The target is a PemK/MazF family toxin of a type II toxin-antitoxin system from Pseudomonadota: MKRGEVYRYNYLWGHEAERGEESGRKIRRVCLMMEVNGWLYLFPISSRVPRPAEPGTERIYEIIPETERRRVGLGADKTSHLVLDDYNRVRPDELYDFESTTPVGTFSSRFLEKVARRFLEAMRERRPIAGLSRR

The starting binder is an antibody Fv: VH: QVQLQQPGAELVKPGASVRLSCKASGYTLTDTDSYWVRQRPGQGLQSIGGIETVTGDTNFNERFKTKATLTVDKSSSIAYLQLNSLTSEDSAVYYCTRDGRAGPFGPWVYWGQGTLVTVSA VL: DIQMTQTTSSLSASLGDRVTISCRASQDIFFMLNWYQQKPDGTVKLLIYYADMLLSGVSSRFSGSGSGTDYSLTIKNLEQEDIATYFCQQIQSAPHTFGGGTKLEIK

The site combines a helical stretch of the target, Leu112 to Arg124, with strand residues including Met34, Val36 and Tyr41 and the loop residues Arg3, Asn37 and Arg126. Binder residues carry the prefix H: (heavy chain) or L: (light chain), and target residues carry none. Numbering is sequential along each chain. All structures and outcomes described here are predictions from a structural model and have not been verified by measurement. Each variant is compared with the parent sequence, the best design up to that point.

With L:Ile29Pro, L:Phe30Tyr and L:Tyr49Arg, the binder is predicted to end up binding worse. L:Phe30, in CDR-L1, lies against Arg3, Leu112, Glu113 and Ala116, whereas tyrosine reaches only Arg3. The framework residue L:Tyr49 rests on Arg124 and hydrogen-bonds to it, but arginine holds no contact, perhaps through charge repulsion. Neither residue at L:29 engages the target. The pose shifts, H:Glu52 finds Trp39 and Arg91, and the salt bridge from L:Asp28 to Arg3 breaks. No single change can be blamed.

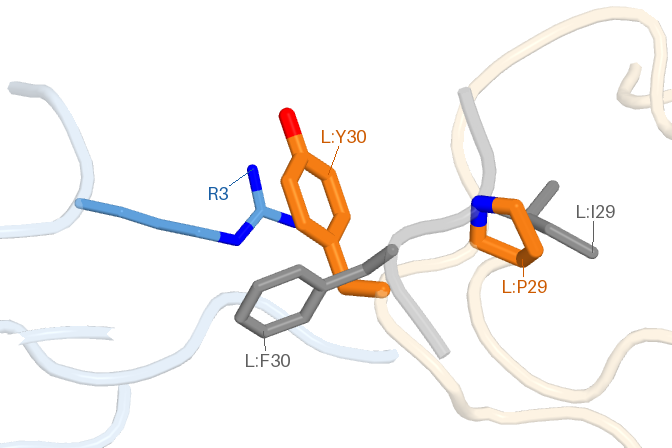
L:Phe30Tyr and L:Ile29Pro near Arg3, with the old binder laid onto the new pose, old side chains in gray, new ones in orange and target residues in blue. Dashes in these pictures mark polar contacts in a single prediction; some don't hold up in repeat predictions, and the text doesn't count them.

H:Asp33Thr and L:Phe31Leu, when placed in the parent sequence, shift predicted binding very unfavorably. L:Phe31 spans Glu113, Ala116, Arg117 and Leu120, while leucine retains only Arg117. H:Thr33 grazes Asn37, where the aspartate had no lasting contact. The Arg3 salt bridge also disappears, and H:Phe105 leaves Leu120. Poorer coverage of the helix may contribute, though the changes are not separated.

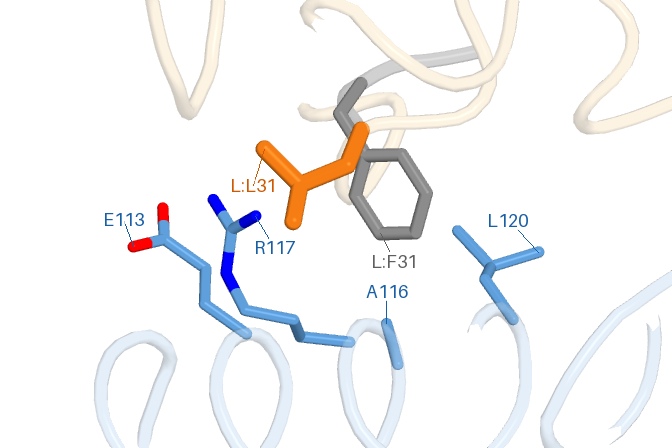
L:Phe31Leu beside Glu113, Ala116, Arg117 and Leu120.

L:Ala94Leu makes the binder bind the target better in the model. Alanine at this CDR-L3 position makes no persistent contact, whereas the longer leucine reaches Asn37. The added packing apparently outweighs a lost hydrogen bond from L:Gln92 to Arg3. This variant becomes the parent sequence.

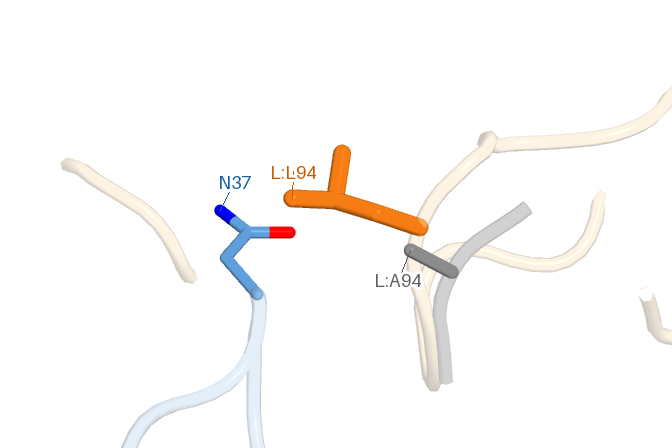
L:Ala94Leu beside Asn37.

The H:Phe105Asn variant is probably indistinguishable from the parent sequence in predicted binding. This CDR-H3 phenylalanine occupies a hydrophobic patch formed by Met34, Val36, Tyr41, Phe119, Leu120 and Met123. Asparagine keeps only Val36 but hydrogen-bonds to Asn37, while H:Pro104 settles against Tyr41 and Phe119. These gains may compensate for the missing ring. The change is not carried forward.

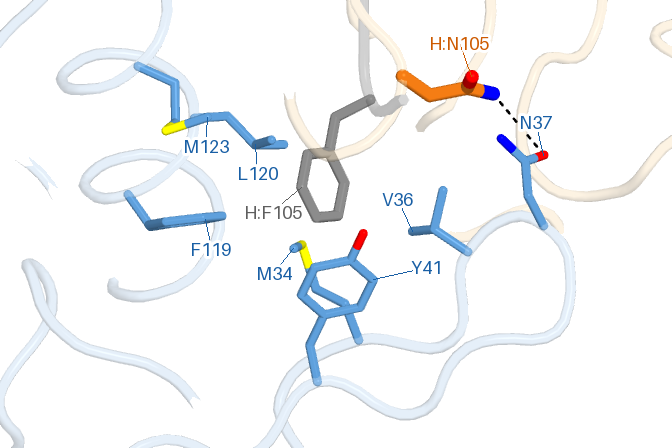
H:Phe105Asn among Met34, Val36, Asn37, Tyr41, Phe119, Leu120 and Met123.

Against the parent sequence, H:Arg101Gly with H:Phe105Glu is expected to lose heavily on binding. In the parent, H:Arg101 leans on Arg126 and H:Phe105 covers the hydrophobic patch. The variant cannot be placed reliably on the target, so its contacts offer no explanation. Burying a carboxylate in that patch would plausibly be costly, but removing the arginine may also matter.

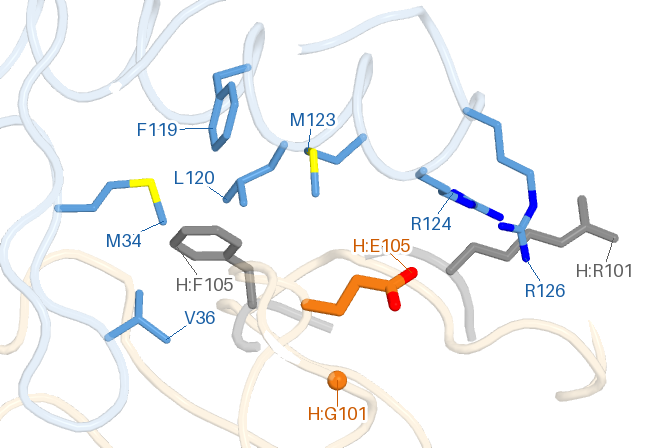
H:Phe105Glu and H:Arg101Gly with Met34, Val36, Phe119, Leu120, Met123, Arg124 and Arg126.

The modelled interface after H:Arg101Gly, L:Phe30Asp and L:His96Gly is much less stable. L:Asp30 forms a salt bridge with Arg3 but gives up the ring's contacts with Leu112, Glu113 and Ala116. L:Gly96 lacks the histidine's hydrogen bond to Asn37, and H:Gly101 only skims Met123, Arg124 and Arg126. L:Gln92 also loses its hydrogen bond to the Glu35 backbone. The new charge pair seems unable to repay these combined losses.

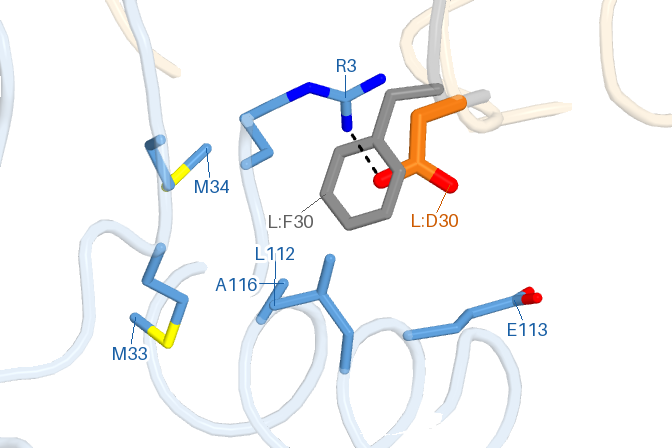
L:Phe30Asp with Arg3, Met33, Met34, Leu112, Glu113 and Ala116.

As for L:Asp28Glu, the binder is predicted to end up binding far worse. Aspartate pairs with Arg3, but glutamate, with the same charge and an extra methylene, holds no stable contact. Nearby L:Phe30 loses Glu113 and Ala116, although L:Gln92 regains Arg3 and H:Pro104 meets Asn37. Side-chain length therefore appears important to this salt bridge and the packing beside it.

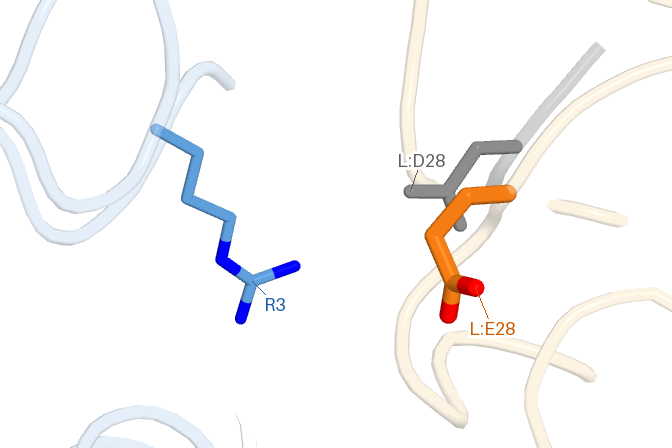
L:Asp28Glu beside Arg3.

L:Phe30Leu, introduced into the parent sequence, shifts computed binding sharply for the worse. Leucine preserves contact with Arg3, Leu112 and Glu113 but misses Ala116, and L:Gln92 switches its hydrogen bond from the Glu35 backbone to Arg3. Hydrophobicity alone seems insufficient here, and the reach and flat shape of the ring probably count.

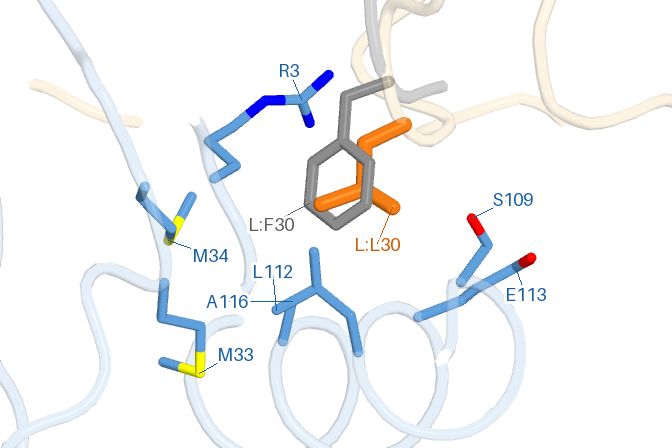
L:Phe30Leu with Arg3, Met33, Met34, Ser109, Leu112, Glu113 and Ala116.

H:Gly103Ser and L:Tyr49His make no appreciable difference to predicted binding. Histidine reproduces both the packing and the hydrogen bond of tyrosine at Arg124, suggesting that another polar ring can serve. Serine brushes Met123, where glycine had no regular partner. New contacts elsewhere, including L:Met32 with Val36 and L:Met53 with Glu121, bring no clear benefit, and the parent sequence stands.

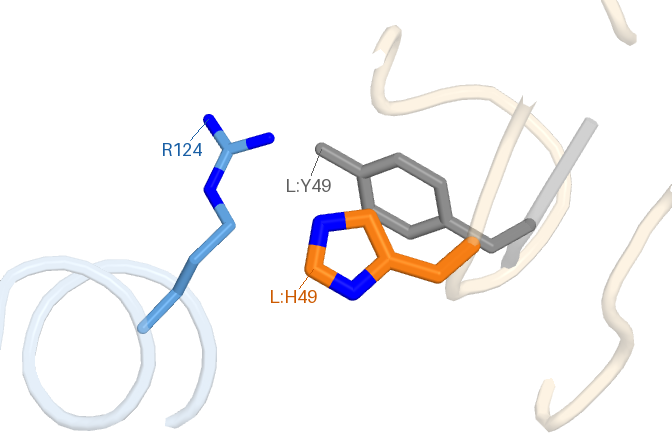
L:Tyr49His beside Arg124.

The variant with L:Phe30Tyr alone is predicted to bind far more loosely than the parent sequence. Tyrosine again keeps Arg3 and loses Leu112, Glu113 and Ala116. The L:Asp28 salt bridge and the contact of H:Arg101 with Arg126 also go. Since only a hydroxyl is added, this part of the site probably cannot accommodate its bulk or polarity.

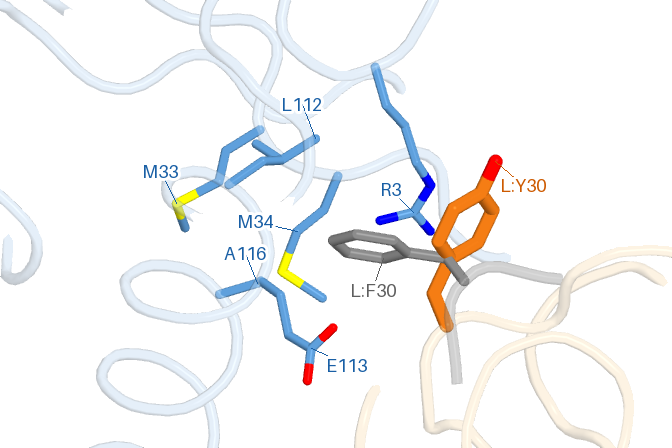
L:Phe30Tyr with Arg3, Met33, Met34, Leu112, Glu113 and Ala116.

Against the parent sequence, L:Phe31Ile with L:Leu55Tyr likely ties on computed binding. Isoleucine loses Ala116 but retains Glu113, Arg117 and Leu120, covering more of the helix than leucine did earlier, which may explain the tolerance. L:Tyr55 makes glancing contact with Arg124, where L:Leu55 had no consistent contact. Neither change is kept.

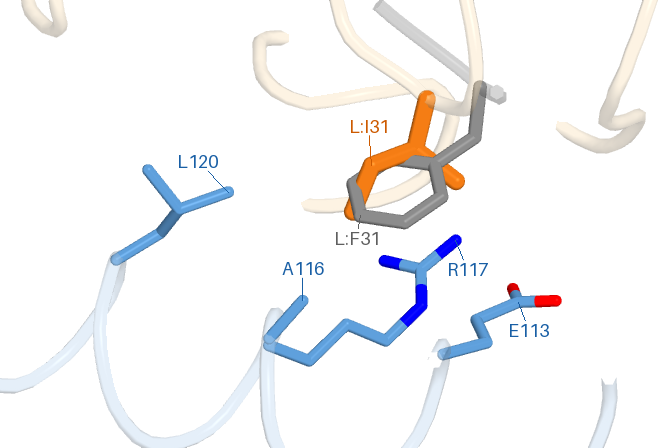
L:Phe31Ile beside Glu113, Ala116, Arg117 and Leu120.

The modelled interface after H:Tyr35Phe is plausibly as stable as before. Neither ring at this CDR-H1 position engages the target persistently, so the hydroxyl appears to contribute little. The parent sequence is unchanged.

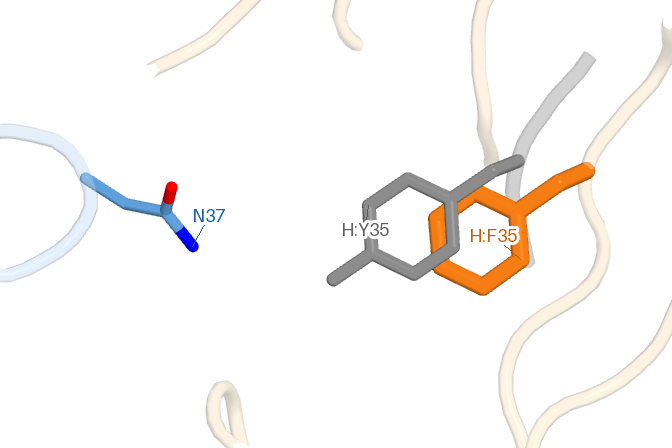
H:Tyr35Phe with Asn37.

With H:Phe105Leu and L:Tyr50Met, the binder is expected to end up binding much worse. Leucine covers the same hydrophobic patch except Tyr41. Methionine, in CDR-L2, stays against Leu120 but lacks the tyrosine's backbone hydrogen bond with Arg117, and H:Arg101 moves from Arg126 to Met123. Because asparagine is tolerated at H:105, the loss of L:Tyr50 is a reasonable suspect, although no variant isolates it.

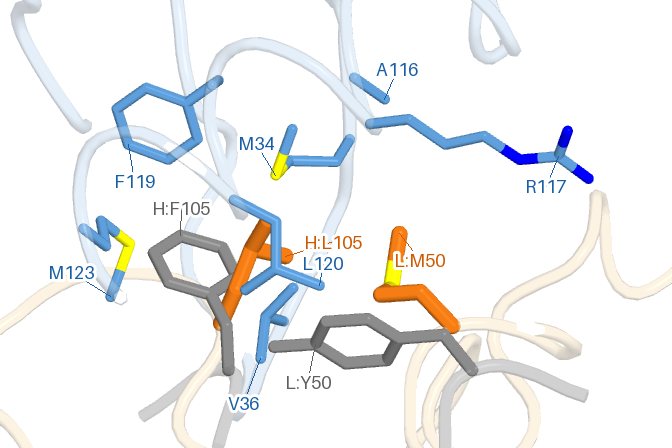
H:Phe105Leu and L:Tyr50Met with Met34, Val36, Ala116, Arg117, Phe119, Leu120 and Met123.

H:Asp99Glu and H:Gly103Gln, when placed in the parent sequence, favorably shift predicted binding. Direct contacts explain little: neither acid at H:99 holds the target, and glutamine adds only a light touch on Met123. The effect may be indirect, as L:Met32 gains Val36 and L:Met53 gains Leu120 and Glu121. Meanwhile L:Phe31 releases Ala116 and Leu120, and L:Tyr49 loses its hydrogen bond to Arg124. Both changes enter the parent sequence.

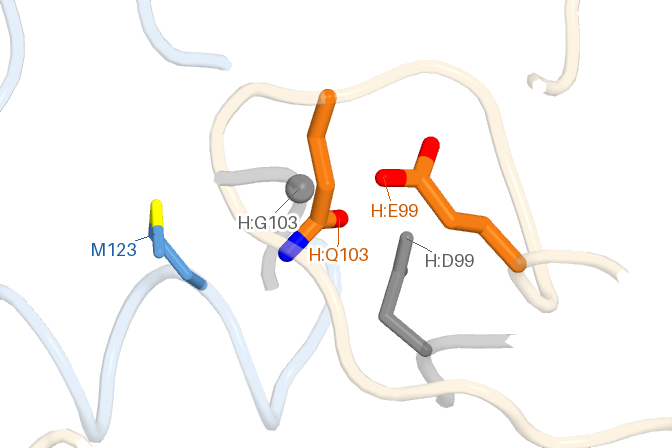
H:Gly103Gln and H:Asp99Glu with Met123.

H:Ala102Glu, L:Ile29Val and L:Met32Leu together make the binder bind better in the model. Unlike alanine, H:Glu102 just reaches Met123, Arg124 and Arg126, and its negative charge may suit those arginines. L:Leu32 keeps the methionine's contacts with Met34, Val36 and Leu120, while L:29 still has no lasting partner. Individual contributions are unresolved, and all three changes are carried forward.

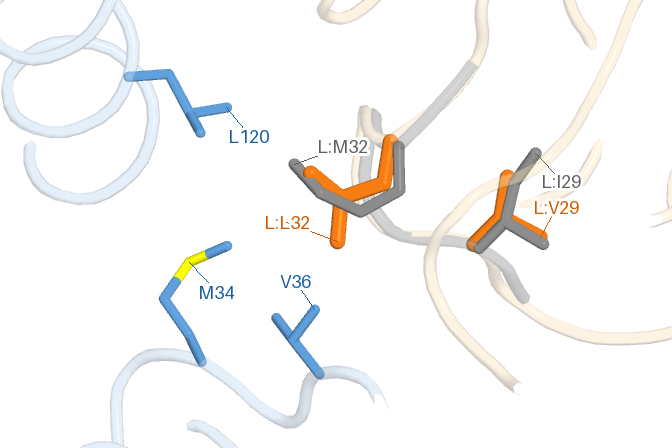
L:Met32Leu and L:Ile29Val with Met34, Val36 and Leu120.

This last variant is the best overall and is predicted to bind far better than the starting design. It carries H:Asp99Glu, H:Ala102Glu, H:Gly103Gln, L:Ile29Val, L:Met32Leu and L:Ala94Leu: VH: QVQLQQPGAELVKPGASVRLSCKASGYTLTDTDSYWVRQRPGQGLQSIGGIETVTGDTNFNERFKTKATLTVDKSSSIAYLQLNSLTSEDSAVYYCTREGREQPFGPWVYWGQGTLVTVSA VL: DIQMTQTTSSLSASLGDRVTISCRASQDVFFLLNWYQQKPDGTVKLLIYYADMLLSGVSSRFSGSGSGTDYSLTIKNLEQEDIATYFCQQIQSLPHTFGGGTKLEIK

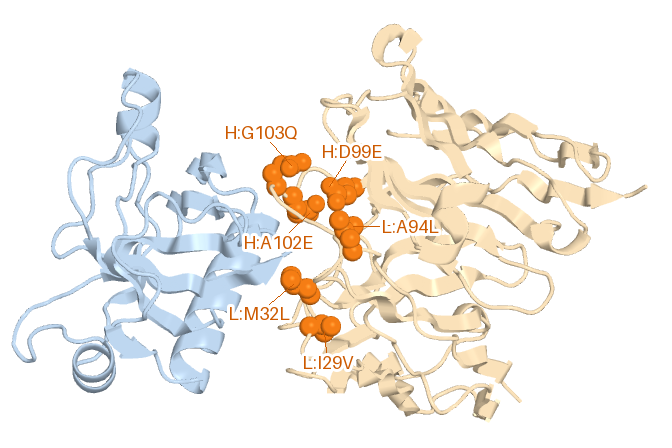
The final complex, with the target in pale blue, the binder in pale orange and side chains that differ from the start as orange spheres.

Against this target, the predictions most clearly favor a precise fit in CDR-L1: a short acid, L:Asp28, paired with Arg3, and an unsubstituted ring, L:Phe30, against Arg3, Met34, Leu112 and Ala116. The preferred design covers the hydrophobic patch with H:Pro104, H:Phe105, L:Leu32, L:Tyr50 and L:Met53, pairs L:Asp52 with Arg117, and meets Asn37 through packing from L:Leu94 and hydrogen bonds from L:Gln92 and L:His96. Longer polar or acidic CDR-H3 side chains are favored too, though only as parts of combined changes. Asparagine at H:105 appears tolerated, as do isoleucine at L:31 and histidine at L:49 in the pairings tried. The predictions argue against lengthening L:Asp28 or replacing L:Phe30 with leucine or tyrosine and, less certainly, against an acid at L:30 or H:105, leucine at L:31, arginine at L:49, and the loss of L:Tyr50 or L:His96.